The target was bacterial excinuclease ABC subunit C.

Target sequence: MFYVYILQSQKDKGLYIGYTNNLKKRIKEHQSGQVFATKGRSPMKLIHYQGFLSQKDALETEKYLKTTRGWERIHRMLNNTLK

Starting nanobody, numbered sequentially: QVQLVESGGGLVQAGGSLRLSCAASGRTSSLQLMGWFRQAQGKEREFVATIEWSIGSTYYTNSVKGRFTISRDDATNTVYLQMNSLKPEDTAIYYCAAGHFLSDNGGSDESDYAYWGQGTQVTVSS

Predicted starting complex, target first:
């Protein structure tokens, strides 16, 4: 199972999108300051994830979510979370 | 909706300097990342430099380290690329880009960016 996930910084409210085949391990790495891109923005909160059987589908979804249409979809989907 | 407008390109002698500017307008409060890419004639567009908006971390491609400096002005939502010690190999169209998210690539990949400027030509004569 392959995952695309979204974290929100509780320090600055900014969003991070990641890809992993081990979601629990990857979230622990973010929360323990082991991930360069997020270590200065802790704490990071997991606000959304999607699971895929295909690695290619997961990677294509990560790319899509970083587009303008993907950003709009995230804000519609997580409207209550991102208030 | 974010619009990016580049300026500052031109013709310069090798060893010279230019400063590129990129002004962002529209819904800019959601931006997390701004950066510069370049495309030389007949080549793929490549990463040059990026700055992250939260803590101001910067990252550069190796060929420009020590010569180029990316900076930002939060008051005007403008990003600058100061290019010193220019070489003929730096000749390219330079594109400003902006994105809503950080990711594992740290801003070094085109997929990190949702918005792109029109590009500005930089030509370095030998």
């Amino acid at each position: 199972m392959f995952y695309v996930y979204i974290l929100q910084s509780q320090k600055d409210k900014g969003l991070y999108i990641g890809y992993t085949n081990n979601l629990k391990k990857r979230i622990k790495e973010h929360q323990s300051g082991q991930v360069f891109a997020t270590k200065g923005r802790s704490p990071m909160k997991l606000i959304h994830y999607q699971g895929f059987l295909s690695q290619k589908d997961a990677l294509e979804t990560e790319k899509y979510l970083k587009t303008t249409r993907g950003w709009e979809r995230i804000h519609r989907m997580l409207n209550n979370t991102l208030k | 909706q974010v619009q990016l407008v580049e300026s500052g390109g031109g013709l310069v002698q090798a060893g010279g300097s230019l400063r590129l500017s990129c002004a962002a307008s529209g819904r800019t409060s959601s931006l997390q990342l701004m950066g510069w890419f370049r495309q030389a004639q007949g080549k793929e567009r490549e990463f040059v430099a990026t700055i992250e908006w939260s803590i101001g971390s910067t990252y550069y491609t190796n060929s420009v380290k020590g010569r180029f400096t990316i900076s930002r002005d939060d008051a005007t939502n403008t990003v600058y690329l100061q290019m010193n010690s220019l070489k003929p190999e730096d000749t390219a169209i330079y594109y400003c880009a902006a994105g809503h998210f950080l990711s594992d690539n740290g801003g070094s990949d085109e997929s990190d960016y949702a918005y792109w400027g029109q590009g500005t030509q930089v030509t370095v004569s030998s």

All structures and binding outcomes here were computed, and none was measured.

The first variant carried F101Y in CDR3, where F101 had packed against target L15, I17, K66, W71 and I74. Due to this substitution, the predicted interaction was reinforced, and the variant became the parent for further changes. Y101 traded target I74 for I6, and the backbone of binder A114 gained a hydrogen bond to target T68, suggesting a better-seated loop.

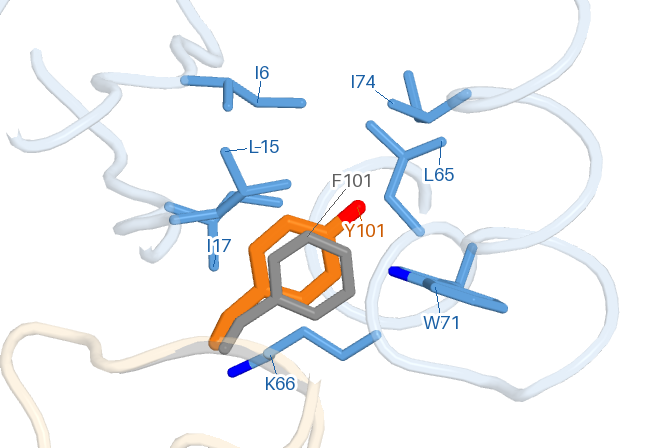
F101Y near target I6, L15 and W71, with the old side chain gray, the new one orange and target residues blue. The close-ups each come from a single predicted structure, whose polar contacts are dashed; the discussion ignores those that don't recur across predictions.

H100F replaced a CDR3 histidine that rested on target W71. Predicted affinity declined from the parent's. F100 added target T67 and T68, but binder L102 and A114 lost backbone hydrogen bonds, which may have outweighed the extra packing.

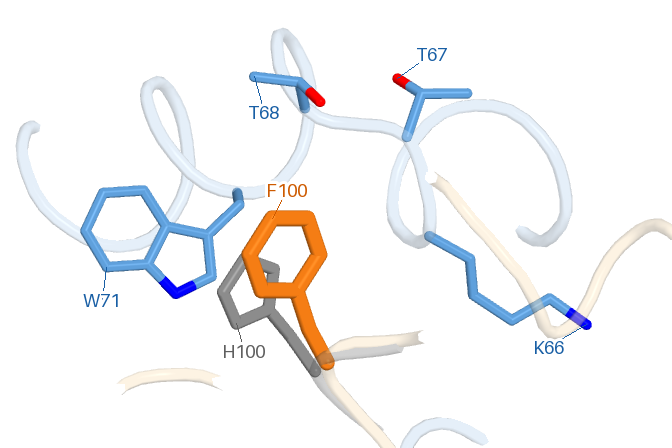
H100F beside target T67, T68 and W71.

S103D, D104F and Y115H came together in CDR3. S103 had grazed target Y16, I17, A37 and K66, D104 had hydrogen-bonded to target Y16 and salt-bridged R26, and Y115 had touched target T68. The set amounted to a large downgrade in predicted binding. No reliable pose emerged, though losing the aspartate's bonds was a plausible cause.

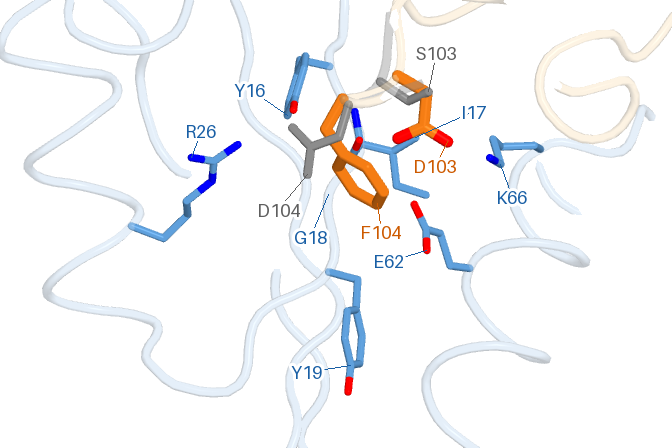
S103D and D104F laid onto the parent's pose, near target Y16, R26 and K66.

L102Y and D104S changed that aspartate and a CDR3 leucine, which had paired backbones with target L15 and I17 and packed against Y16 and R41. The variant was a worse predicted binder than the parent. Y102 reached target S9, D12 and G14 but lost the I17 pairing, while S104 bonded to target K66 instead of Y16 and R26. The new contacts apparently could not replace the old.

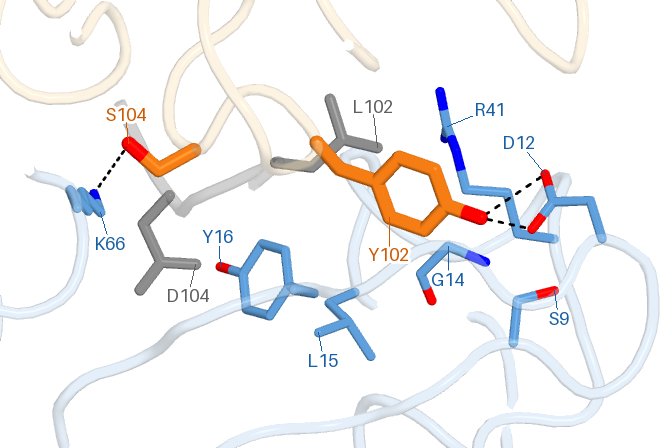
L102Y and D104S among target D12, Y16, R41 and K66.

H100A, Y101E and L102Y altered the CDR3 stretch covering target W71, L15 and I17. Incorporating them sharply reduced predicted affinity. The complex could not be modelled confidently, perhaps because glutamate put a charge into a largely hydrophobic site.

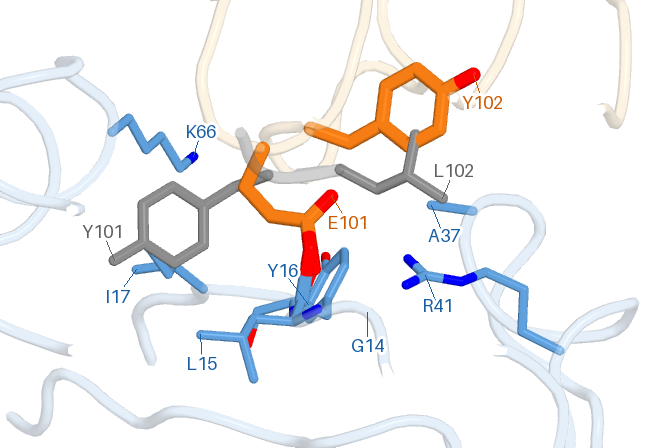
Y101E and L102Y near target L15, Y16 and I17.

H100F returned with S103R, at positions that had leaned on target W71 and brushed K66, respectively. Due to the pair, the modelled interaction was severely undermined. The pose was uncertain, so crowding or repulsion between the arginine and target K66 remained a guess.

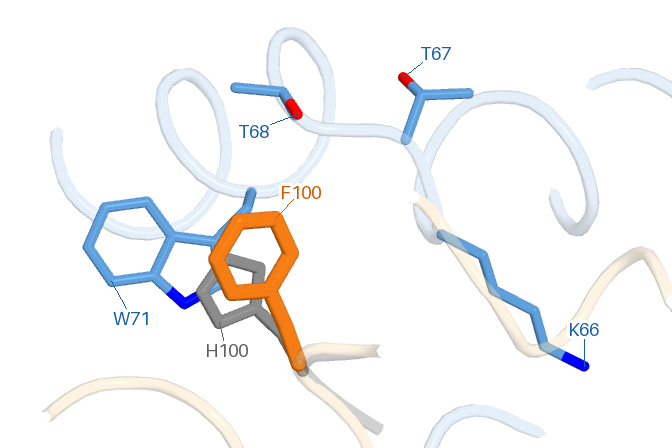
H100F near target K66, T68 and W71.

D104Y alone replaced the partner of target Y16 and R26. Computed affinity fell far below the parent's. Y104 kept the backbone hydrogen bond to target Y16 but lost the side-chain bond and the R26 salt bridge, suggesting that the carboxylate mattered.

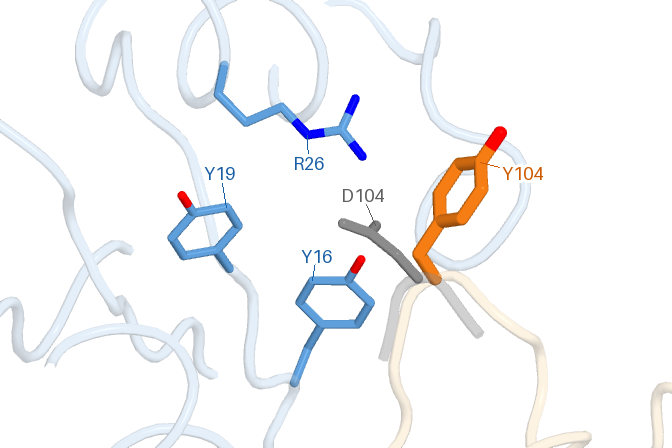
D104Y with target Y16, Y19 and R26.

S54D in CDR2 accompanied Y101W and S111W in CDR3. S54 had contacted target D12 and R41, Y101 had filled the hydrophobic site, and S111 had touched target K63 and bonded to K66. Together they were a major downgrade to predicted binding. W101 made broader contacts and D54 salt-bridged target R41, but the new acid also sat near target D12, and W111 lost the serine's hydrogen bond. Repulsion or excess bulk could have been responsible.

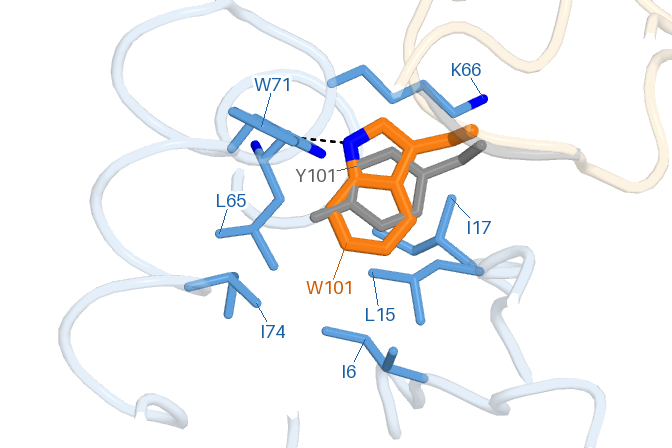
Y101W among target I6, L65, W71 and I74.

S57R changed a CDR2 serine with no lasting target contact, and S103V one that only skimmed the surface. This variant was a better predicted binder than the parent and replaced it. R57 lay against target F36 and hydrogen-bonded to the backbone of F36 and A37, while V103 remained peripheral. The arginine's new anchor was the likelier contributor, though neither substitution was made alone.

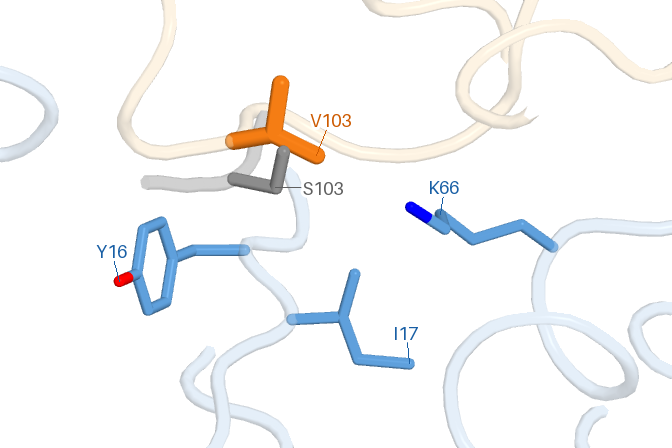
S103V near target Y16, I17 and K66.

L102H and D112E altered the backbone-pairing leucine and a CDR3 aspartate salt-bridged to target K66. Incorporating both reduced expected affinity. The pose shifted, H102 retained only target R41, and E112 had no stable partner. A more polar ring and a longer acid may have fitted the loop's geometry poorly.

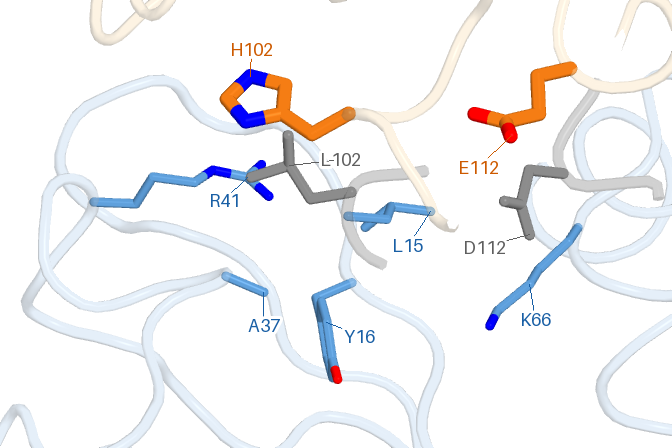
L102H and D112E with target L15, R41 and K66.

I55L, at a CDR2 contact with target R41, was paired with the reversion Y101F in the hydrophobic site. Due to these substitutions, the predicted interaction was strengthened, and both were carried forward. L55 added target G40, and binder S54 regained target R41. F101 kept all of tyrosine's contacts, so better CDR2 packing was a possible explanation.

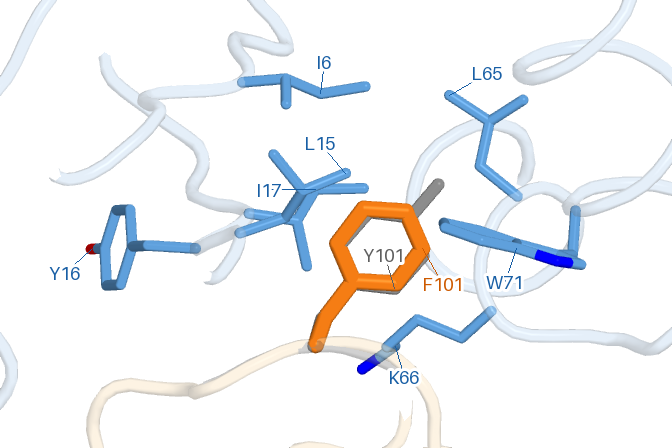
Y101F among target I6, L15, I17 and W71.

L102P and Y113R replaced the leucine paired with target L15 and I17 and a CDR3 tyrosine that scarcely met target K66. Predicted affinity dropped steeply from the parent's. No dependable pose was found; proline lacks a backbone NH and may have broken the pairing.

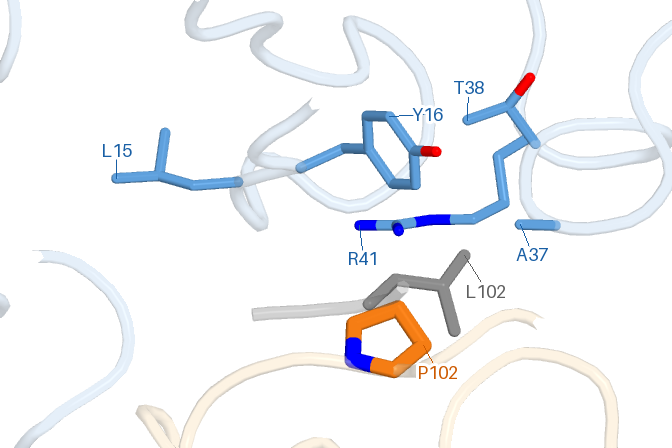
L102P beside target L15, Y16 and R41.

H100L and V103T changed the histidine on target W71 and the valine lightly touching target Y16, I17, A37 and K66. They proved a large downgrade to modelled binding. L100 still met target W71, T103 packed against target K66, and binder F101 exchanged target I6 for I74. These modest changes did not explain so large a loss.

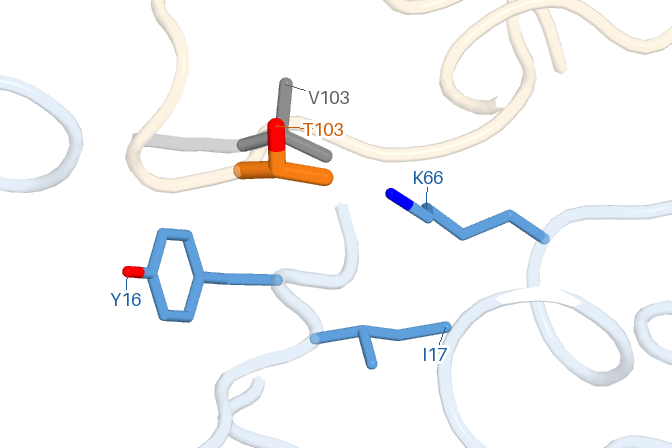
V103T near target Y16, I17 and K66.

R57P removed the arginine bonded to target F36 and A37. The variant was a far worse predicted binder than the parent. P57 made no persistent contact, supporting the arginine's role as an anchor, although proline might also have distorted CDR2.

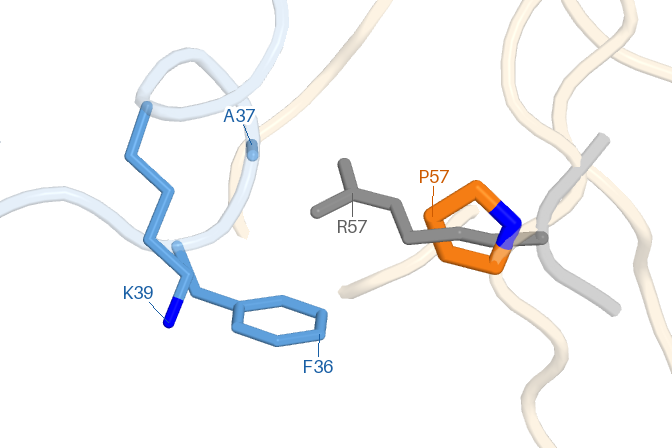
R57P beside target F36, A37 and K39.

L55I, F101R and S111D changed residues lying against target G40 and R41, the hydrophobic site, and target K63, respectively. Incorporating them greatly reduced computed affinity. The binder could not be placed reliably, and a charge at its position 101 was again a suspect.

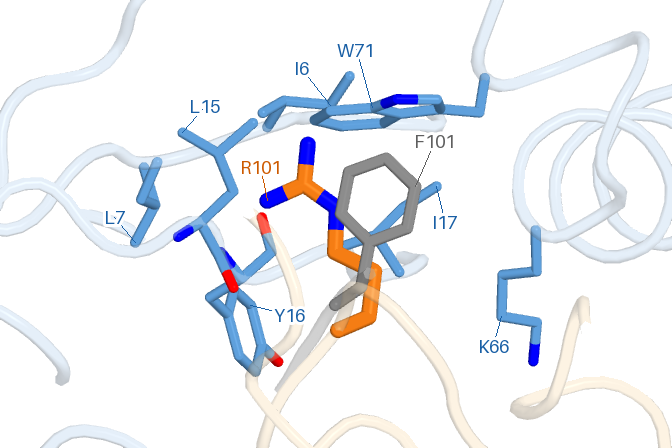
F101R laid onto the parent's pose, near target L15, I17 and W71.

F101V and D112P replaced the ring in the hydrophobic site and the acid paired with target K66. Due to the two, the predicted interaction was badly weakened. There was no trustworthy pose to inspect, but valine probably underfilled the site, and proline could not form a salt bridge.

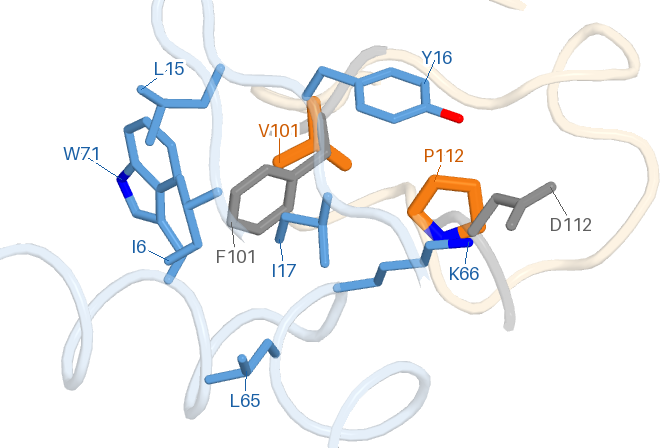
F101V and D112P with target L15, K66 and W71.

W53R and Y59Q in CDR2 were combined with F101Y. W53 had lacked a stable contact, Y59 had rested on target F36, and F101 had occupied the hydrophobic site. Predicted affinity improved over the parent's, and all three were kept. The R53 backbone hydrogen-bonded to target R41, which gained a salt bridge with binder E52 but lost its bond to binder Q32 and lay near the like charge of binder R57. Q59 left target F36, and Y101 kept the same neighbours. The rearrangement around target R41 may have helped, though no substitution could be credited alone.

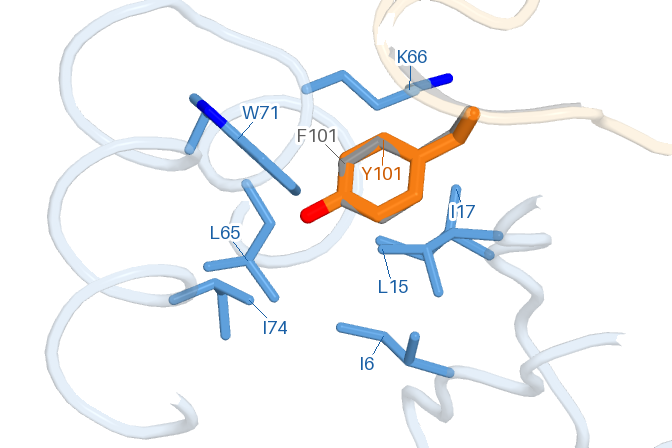
F101Y among target I6, L15, I17 and W71.

That variant was the best overall, with a confidently modelled interface and far better predicted binding than the start. It carried W53R, I55L, S57R, Y59Q, F101Y and S103V.

Final sequence: QVQLVESGGGLVQAGGSLRLSCAASGRTSSLQLMGWFRQAQGKEREFVATIERSLGRTQYTNSVKGRFTISRDDATNTVYLQMNSLKPEDTAIYYCAAGHYLVDNGGSDESDYAYWGQGTQVTVSS

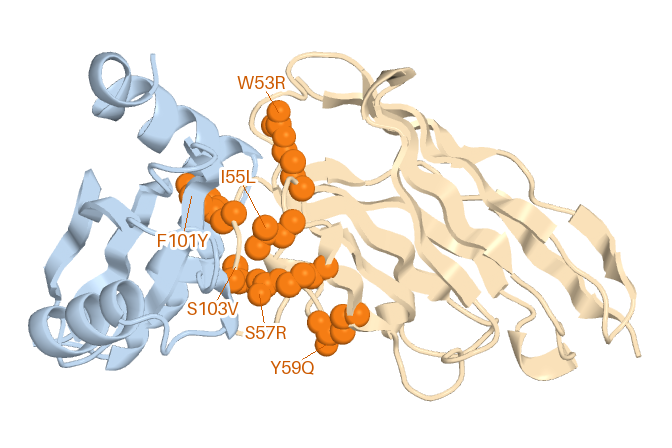
The final complex, with the target pale blue, the binder pale orange and side chains that differ from the start as orange spheres.

The predictions favored a binder whose CDR3 placed tyrosine or phenylalanine at 101 against target I6, L15, I17, K66 and W71, with leucine at 102 preserving the backbone pairing. They also favored histidine at binder 100, and aspartates at 104 and 112 to meet target R26 and K66. In CDR2, the preferred designs had arginine at 57 reaching target F36 and A37, with binder L55, E52 and the R53 backbone engaging target R41. Replacing binder H100, D104 or R57 was disfavored even as a single substitution. On the weaker evidence of combined substitutions, so were a charged, small or oversized residue at 101, a charge at 103, an acid facing target D12, and every tested replacement of binder L102 or D112.